# Designing a nanobody against a phage tail assembly protein

The target is a phage tail assembly protein from the FCB group, or possibly one domain of it.

Target sequence: MEYTLIKPVTKSNGEEIKTVEIRESFTGRDVRTVCNSKGEGDAQVKLVVCATGFSDTFVDNMDARDVNAISKMVKPFFSVGEN

Starting nanobody, numbered sequentially along the chain: QVQLQESGGGLEQPGGSLRLSCATSGVTDIIIALGWYRQAPGKQRELVATFFMEGIKDYADFVEGRFTISRDNAKNTVYLQMNGLRPEDTAVYYCHAILLNERTNRRSHYWGQGTQVTVSS

This is the structural model for those sequences.
Amino acid sequence: MEYTLIKPVTKSNGEEIKTVEIRESFTGRDVRTVCNSKGEGDAQVKLVVCATGFSDTFVDNMDARDVNAISKMVKPFFSVGEN
Amino acid sequence: QVQLQESGGGLEQPGGSLRLSCATSGVTDIIIALGWYRQAPGKQRELVATFFMEGIKDYADFVEGRFTISRDNAKNTVYLQMNGLRPEDTAVYYCHAILLNERTNRRSHYWGQGTQVTVSS
Repeated sequence: MEYTLIKPVTKSNGEEIKTVEIRESFTGRDVRTVCNSKGEGDAQVKLVVCATGFSDTFVDNMDARDVNAISKMVKPFFSVGEN
Repeated sequence: QVQLQESGGGLEQPGGSLRLSCATSGVTDIIIALGWYRQAPGKQRELVATFFMEGIKDYADFVEGRFTISRDNAKNTVYLQMNGLRPEDTAVYYCHAILLNERTNRRSHYWGQGTQVTVSS
């Protein structure tokens, strides 16, 4: 799944990221990672980390509207497992 | 065996308050979601509030800050504090859980029996 950032992010190499690939399948390890977070804010960051493959630091510097949108998009995919 | 038991429903006046409780037992798997849905007669069951992945609280838009979800892990109980009640809040309120079996990666949904909330006009 593809998501278009409200606020594009520029990498240290000058590359501008306007769209991101969102994962649609998550493991029990991904669930444990989010569940082991320290509070709601950290949980949301870890959810976006799992969804995008970005680092925690990269997600920490994303626009909050994009973090919220991605979080909402992926929550259903955590509830539906691979069979 | 997983069990969800609701309590705390009843009759209230508009603007009143109720506190719903859901006692959980038999939970050995990881909790993906734990919270509350409601269903009024002739309507679809709809999300009210849920804990997602331990720490994320999700509320339906119609809650408008009137309801608060909370939990007491020592008592294995999740609560819904309902303030500013309106006649349109009249419904059966259900406790809901989604559990993950780590061994099989299967998700299972569990529902309580429901507790009636009635707000007289």

All structures and binding outcomes here are computed; none comes from a measurement.

## CDR2 and the surface around target Cys35

In the nanobody's CDR2, Met53 rests on target Val31, Val34, Cys35 and Phe78, while the Lys57 backbone hydrogen-bonds to target Glu40. What do M53L and K57R do together?

Prediction: Computed binding goes up, and this variant becomes the template for further substitutions. Leu53 and Arg57 keep those contacts, and binder Arg107 gains a hydrogen bond to the backbone of target Phe26. Leucine may fit the nonpolar patch better, but neither substitution can be credited alone.

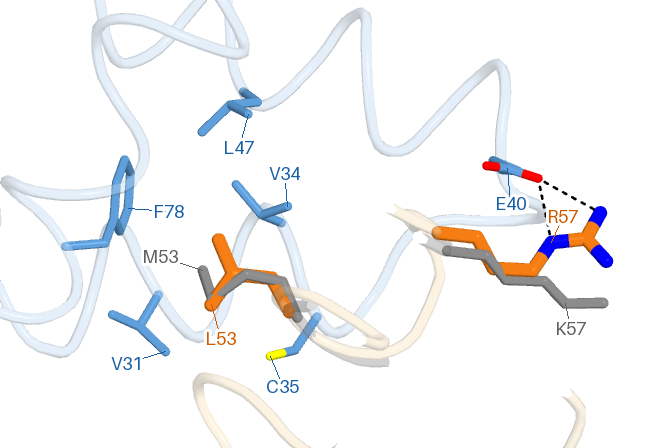
M53L and K57R near target Val31, Cys35, Glu40 and Phe78, with old side chains gray, new ones orange and target residues blue. Dashes in these pictures mark polar contacts in a single prediction; the discussion ignores those that don't recur across predictions.

Binder Gly55 only grazes target Glu40 and Ala43. How does G55H fare?

Prediction: It ranks far higher and joins the template. His55 hydrogen-bonds to the backbones of target Cys35 and Ser37 and lies against both, as well as Gly39 and Ala43. Its polar ring probably fills space that glycine leaves empty.

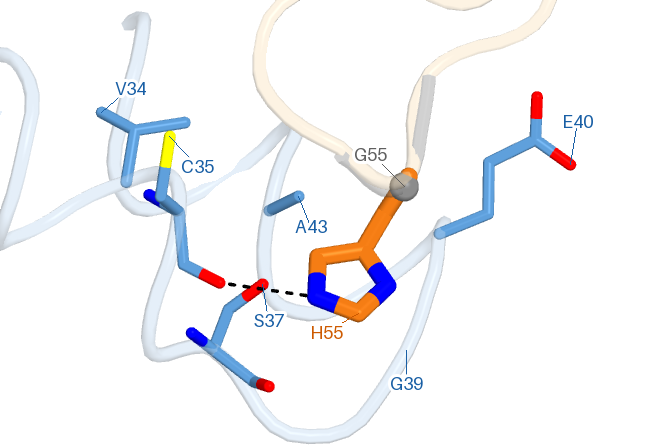
G55H beside target Cys35, Ser37, Gly39 and Ala43.

## CDR1, CDR3 and the target's C-terminal stretch

Ile32 in CDR1 touches target Phe78. Arg107 in CDR3 hydrogen-bonds to that residue's backbone and lies along target Ser79, Val80 and Gly81. What follows from I32S with R107D?

Prediction: The pair is strongly disfavored by the calculation and is dropped. Ser32 has no stable contact, and Asp107 touches only Ser79. Losing either isoleucine's nonpolar surface or arginine's long hydrogen-bonding reach could be responsible.

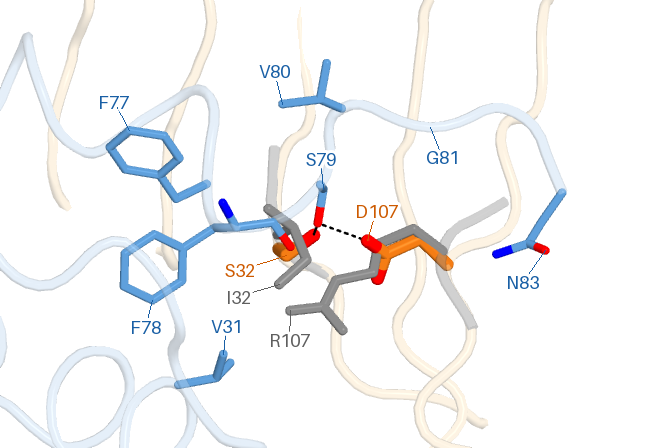
I32S and R107D with target Phe78, Ser79, Val80 and Gly81.

Arg106 in CDR3 leans on target Asn83. Does R106L make a difference?

Prediction: The ranking barely moves, so the template stands. Leu106 makes no lasting contact, and binder Phe52 loses touch with target Leu47. The contact with the target's terminal residue seems dispensable.

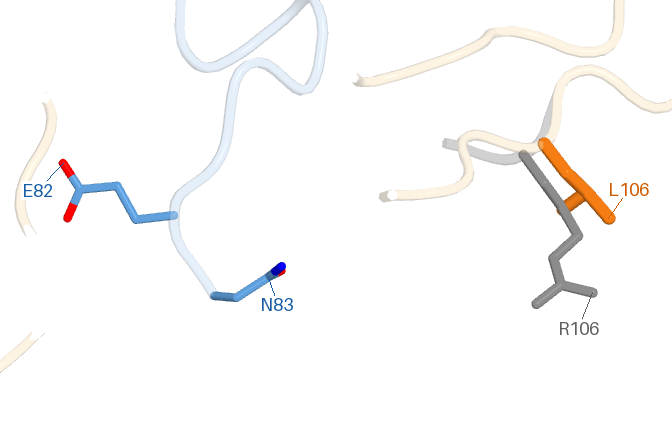
R106L near target Glu82 and Asn83.

Ala33 in CDR1 has no consistent contact with the target. What is the effect of A33T?

Prediction: Predicted affinity rises, and the substitution is kept. Thr33 merely brushes target Lys75 and Ser79, while binder Arg107 stops resting on target Val80. These contacts do not explain the gain.

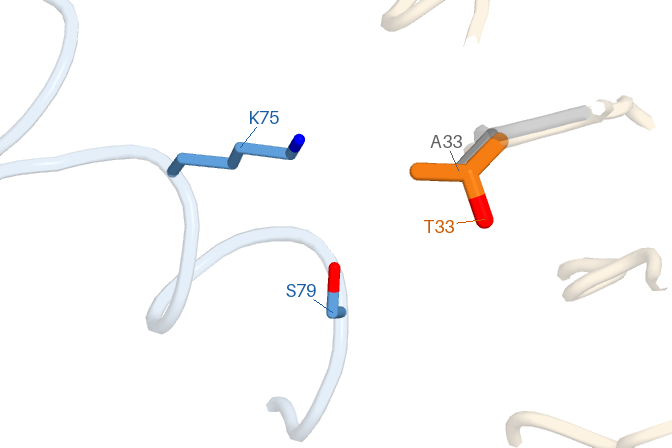
A33T with target Lys75 and Ser79.

## CDR2 against the target's helices

Binder Asp58 lies against target Lys75 and forms a salt bridge with it. How does D58I compare?

Prediction: Computed binding is about level, and Asp58 stays. Ile58 contacts target Lys72 and Lys75, binder Ile98 meets target Ser79, and binder His55 loses its hold on target Cys35. Packing against the lysines' hydrocarbon stems may offset the missing charge pair.

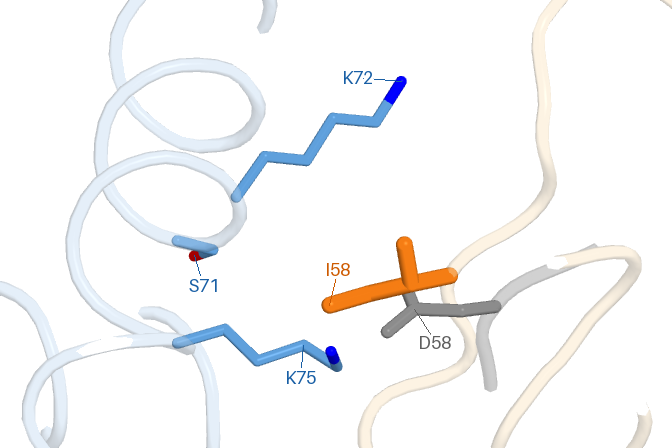
D58I beside target Ser71, Lys72 and Lys75.

Binder Leu53 covers target Val34, Cys35 and Phe78. What happens with L53G?

Prediction: Predicted affinity falls steeply, so leucine remains. Gly53 scarcely reaches Cys35, and its neighbors rearrange: binder Glu54 gains a backbone hydrogen bond with Cys35, but neither it nor His55 still packs there. The nonpolar patch apparently needs a side chain to cover it, and glycine may also loosen the loop.

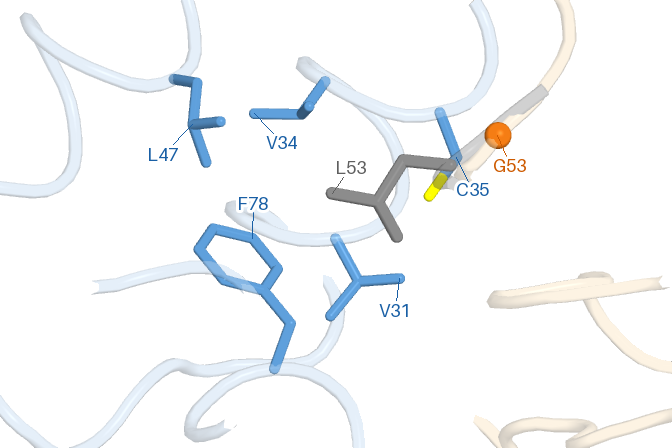
L53G facing target Val34, Cys35 and Phe78.

Binder Phe52 sits against target Leu47, Lys75 and Phe78. Where does F52M rank?

Prediction: It ranks lower and is set aside. Met52 retains Lys75 and Phe78 but not Leu47, and binder Asp58 loses its salt bridge. Despite new contacts from binder Leu53 and His55, a flexible chain seems to serve less well here than a flat ring.

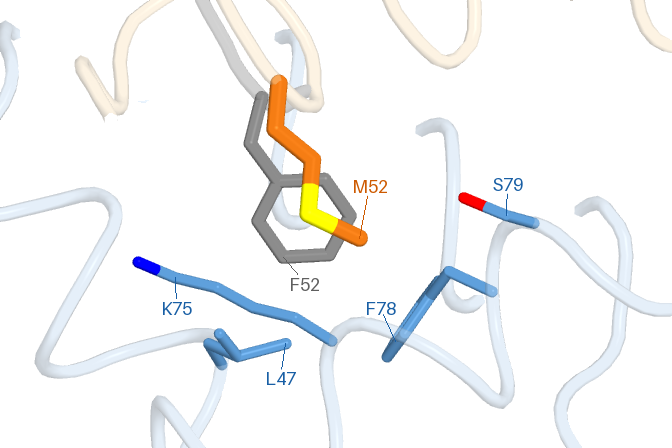
F52M among target Leu47, Lys75 and Phe78.

Phe52 still has those contacts in the template, whereas Thr104 in CDR3 has no regular target partner. What about F52Y with T104I?

Prediction: Computed binding goes down sharply, and neither is kept. Tyr52 hydrogen-bonds to the backbone of target Lys75 but loses Leu47, while Ile104 remains unengaged. A hydroxyl may fit poorly in this largely nonpolar site, although T104I could also contribute.

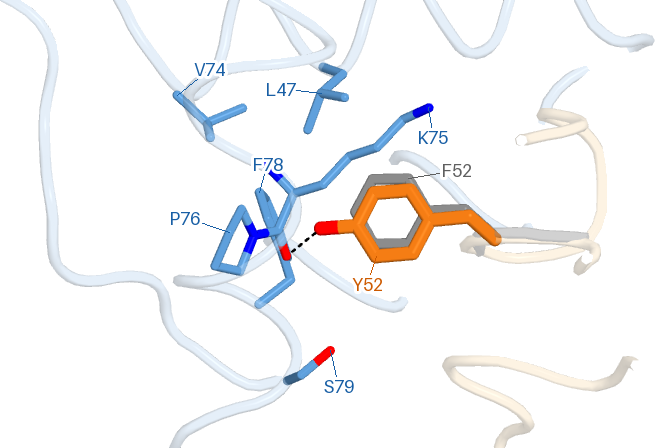
F52Y among target Leu47, Lys75 and Phe78.

## CDR3 near target Val31

Binder Leu100 contacts target Val31. What does its isomer do in L100I?

Prediction: The substitution is predicted to boost binding and enters the template. Ile100 touches target Thr27 and Gly28 as well as Val31. Binder Leu53, Glu102 and Asn105 gain contacts with Val31, Gly28 and Thr27, respectively. Branching nearer the backbone may settle CDR3 against the start of this helix.

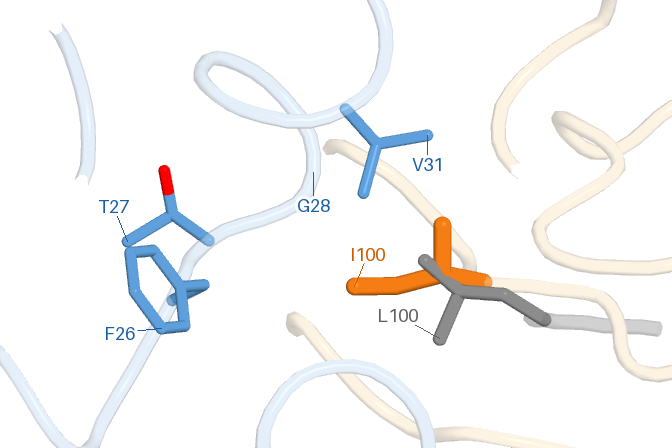
L100I next to target Thr27, Gly28 and Val31.

## The CDR2 turn and CDR3 flanks

Binder Ile56 rests on target Ala43. How does the calculation treat I56T?

Prediction: It is disfavored, leaving Ile56 in place. Thr56 only skims target Glu40, Ala43 and Lys75. Hydrogen bonds from binder Thr50 to Lys75 and from binder Arg57 to Glu40 disappear. The larger, nonpolar isoleucine probably helps seat this strand.

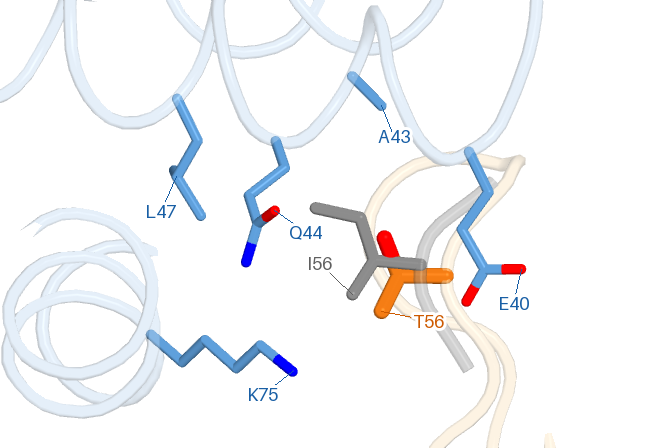
I56T with target Glu40, Ala43 and Lys75.

Binder Glu54 touches target Cys35. What comes of E54P?

Prediction: The variant ranks far lower and is discarded. Pro54 still touches Cys35, but binder His55 lets go of it, and binder Ile100 leaves target Thr27. D58I tolerates the same His55 loss, so proline's restricted backbone may be the greater problem.

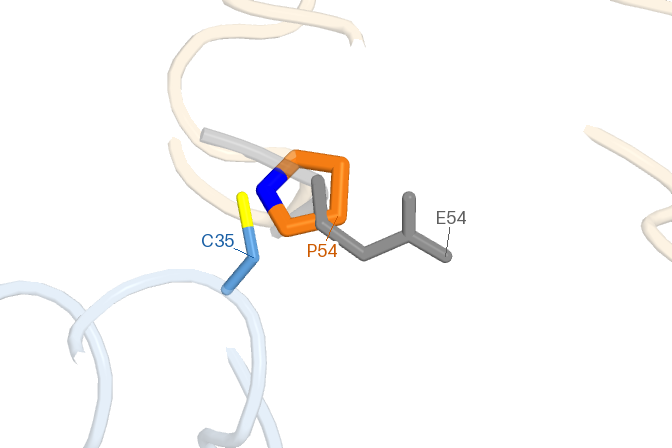
E54P beside target Cys35.

Binder Leu53 now contacts target Val31, Val34, Cys35, Leu47 and Phe78. Binder Arg107 runs along target Ser79 to Gly81 and hydrogen-bonds to the backbones of Phe26, Phe78 and Val80. What do L53M and R107S yield?

Prediction: Together they are predicted to diminish binding, so the template holds. Met53 misses Leu47. Ser107 bonds to the backbones of target Val80 and Glu82 but gives up arginine's other contacts. Either loss could matter.

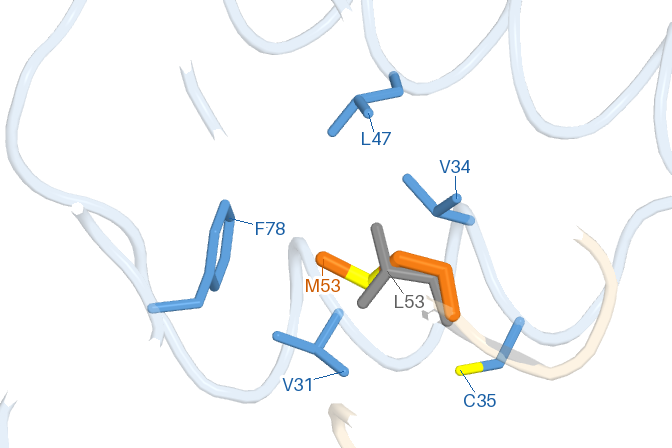
L53M facing target Val31, Val34, Cys35, Leu47 and Phe78.

Binder Asp58 still forms its salt bridge with target Lys75. Where does D58H land?

Prediction: It roughly ties with the template and is not adopted. His58 touches target Lys72 and Lys75 and hydrogen-bonds to the latter, while binder Thr50 and His55 lose their bonds to target Lys75 and Cys35, respectively. Again, the negative charge appears replaceable.

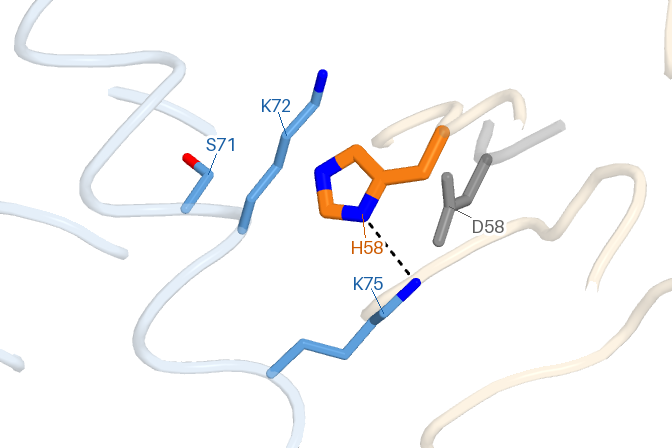
D58H near target Lys72 and Lys75.

Ile98 in CDR3 hardly reaches target Ser79. What changes with I98L?

Prediction: Predicted affinity is essentially unchanged, and isoleucine stays. Leu98 settles against Ser79, while binder His55 parts from target Cys35. The effects may cancel, or both may be small.

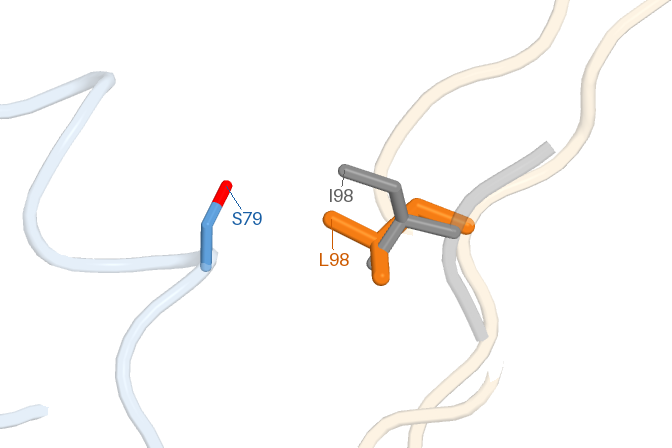
I98L beside target Ser79.

Binder Leu53 spans target Val31, Val34, Cys35, Leu47 and Phe78. How does L53I perform?

Prediction: Computed binding goes down, and leucine is retained. Ile53 keeps all but Leu47, while binder Glu54 stops touching Cys35 and binder Thr50 and His55 lose their hydrogen bonds to target Lys75 and Cys35. Methionine and glycine also miss Leu47, suggesting that leucine's shape matters as well as its nonpolar character.

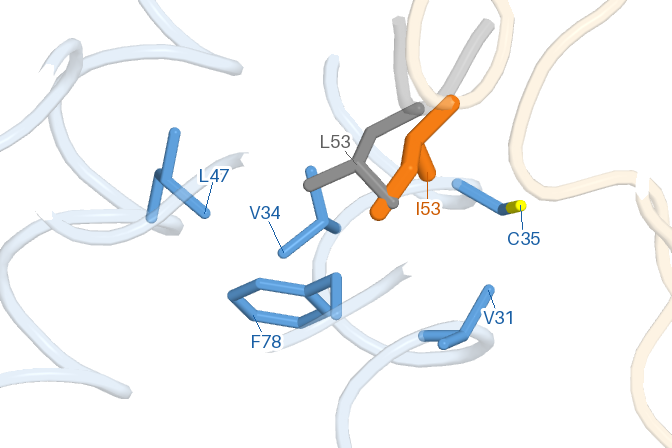
L53I facing target Val31, Val34, Cys35, Leu47 and Phe78.

## The whole interface

The best design carries A33T, M53L, G55H, K57R and L100I. It ranks far higher than the starting nanobody, and its interface is predicted with confidence.

Final sequence: QVQLQESGGGLEQPGGSLRLSCATSGVTDIIITLGWYRQAPGKQRELVATFFLEHIRDYADFVEGRFTISRDNAKNTVYLQMNGLRPEDTAVYYCHAILINERTNRRSHYWGQGTQVTVSS

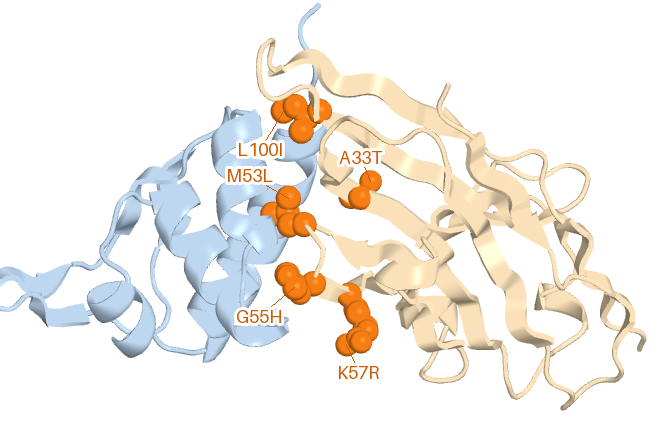
The final complex, with the target pale blue, the binder pale orange and side chains that differ from the start as orange spheres.

The predictions favor a nonpolar CDR2 core: Phe52 against target Lys75 and Phe78, Leu53 across the patch around target Val34 and Leu47, and Ile56 on target Ala43. Beside it they strongly favor histidine at 55, bonding to the target backbone at Cys35 and Ser37. They also prefer isoleucine at 100, near target Val31, and, for unclear reasons, threonine at 33. Nonpolar Ile32 and the long hydrogen-bond donor Arg107 look worth keeping in the binder, though that evidence comes from paired substitutions. Binder positions 58, 98 and 106 tolerate the replacements tried.

The calculations argue against glycine or isoleucine at 53, proline at 54, threonine at 56 and methionine at 52. Less certainly, they also disfavor tyrosine at 52, methionine at 53 and short polar side chains at 32 and 107.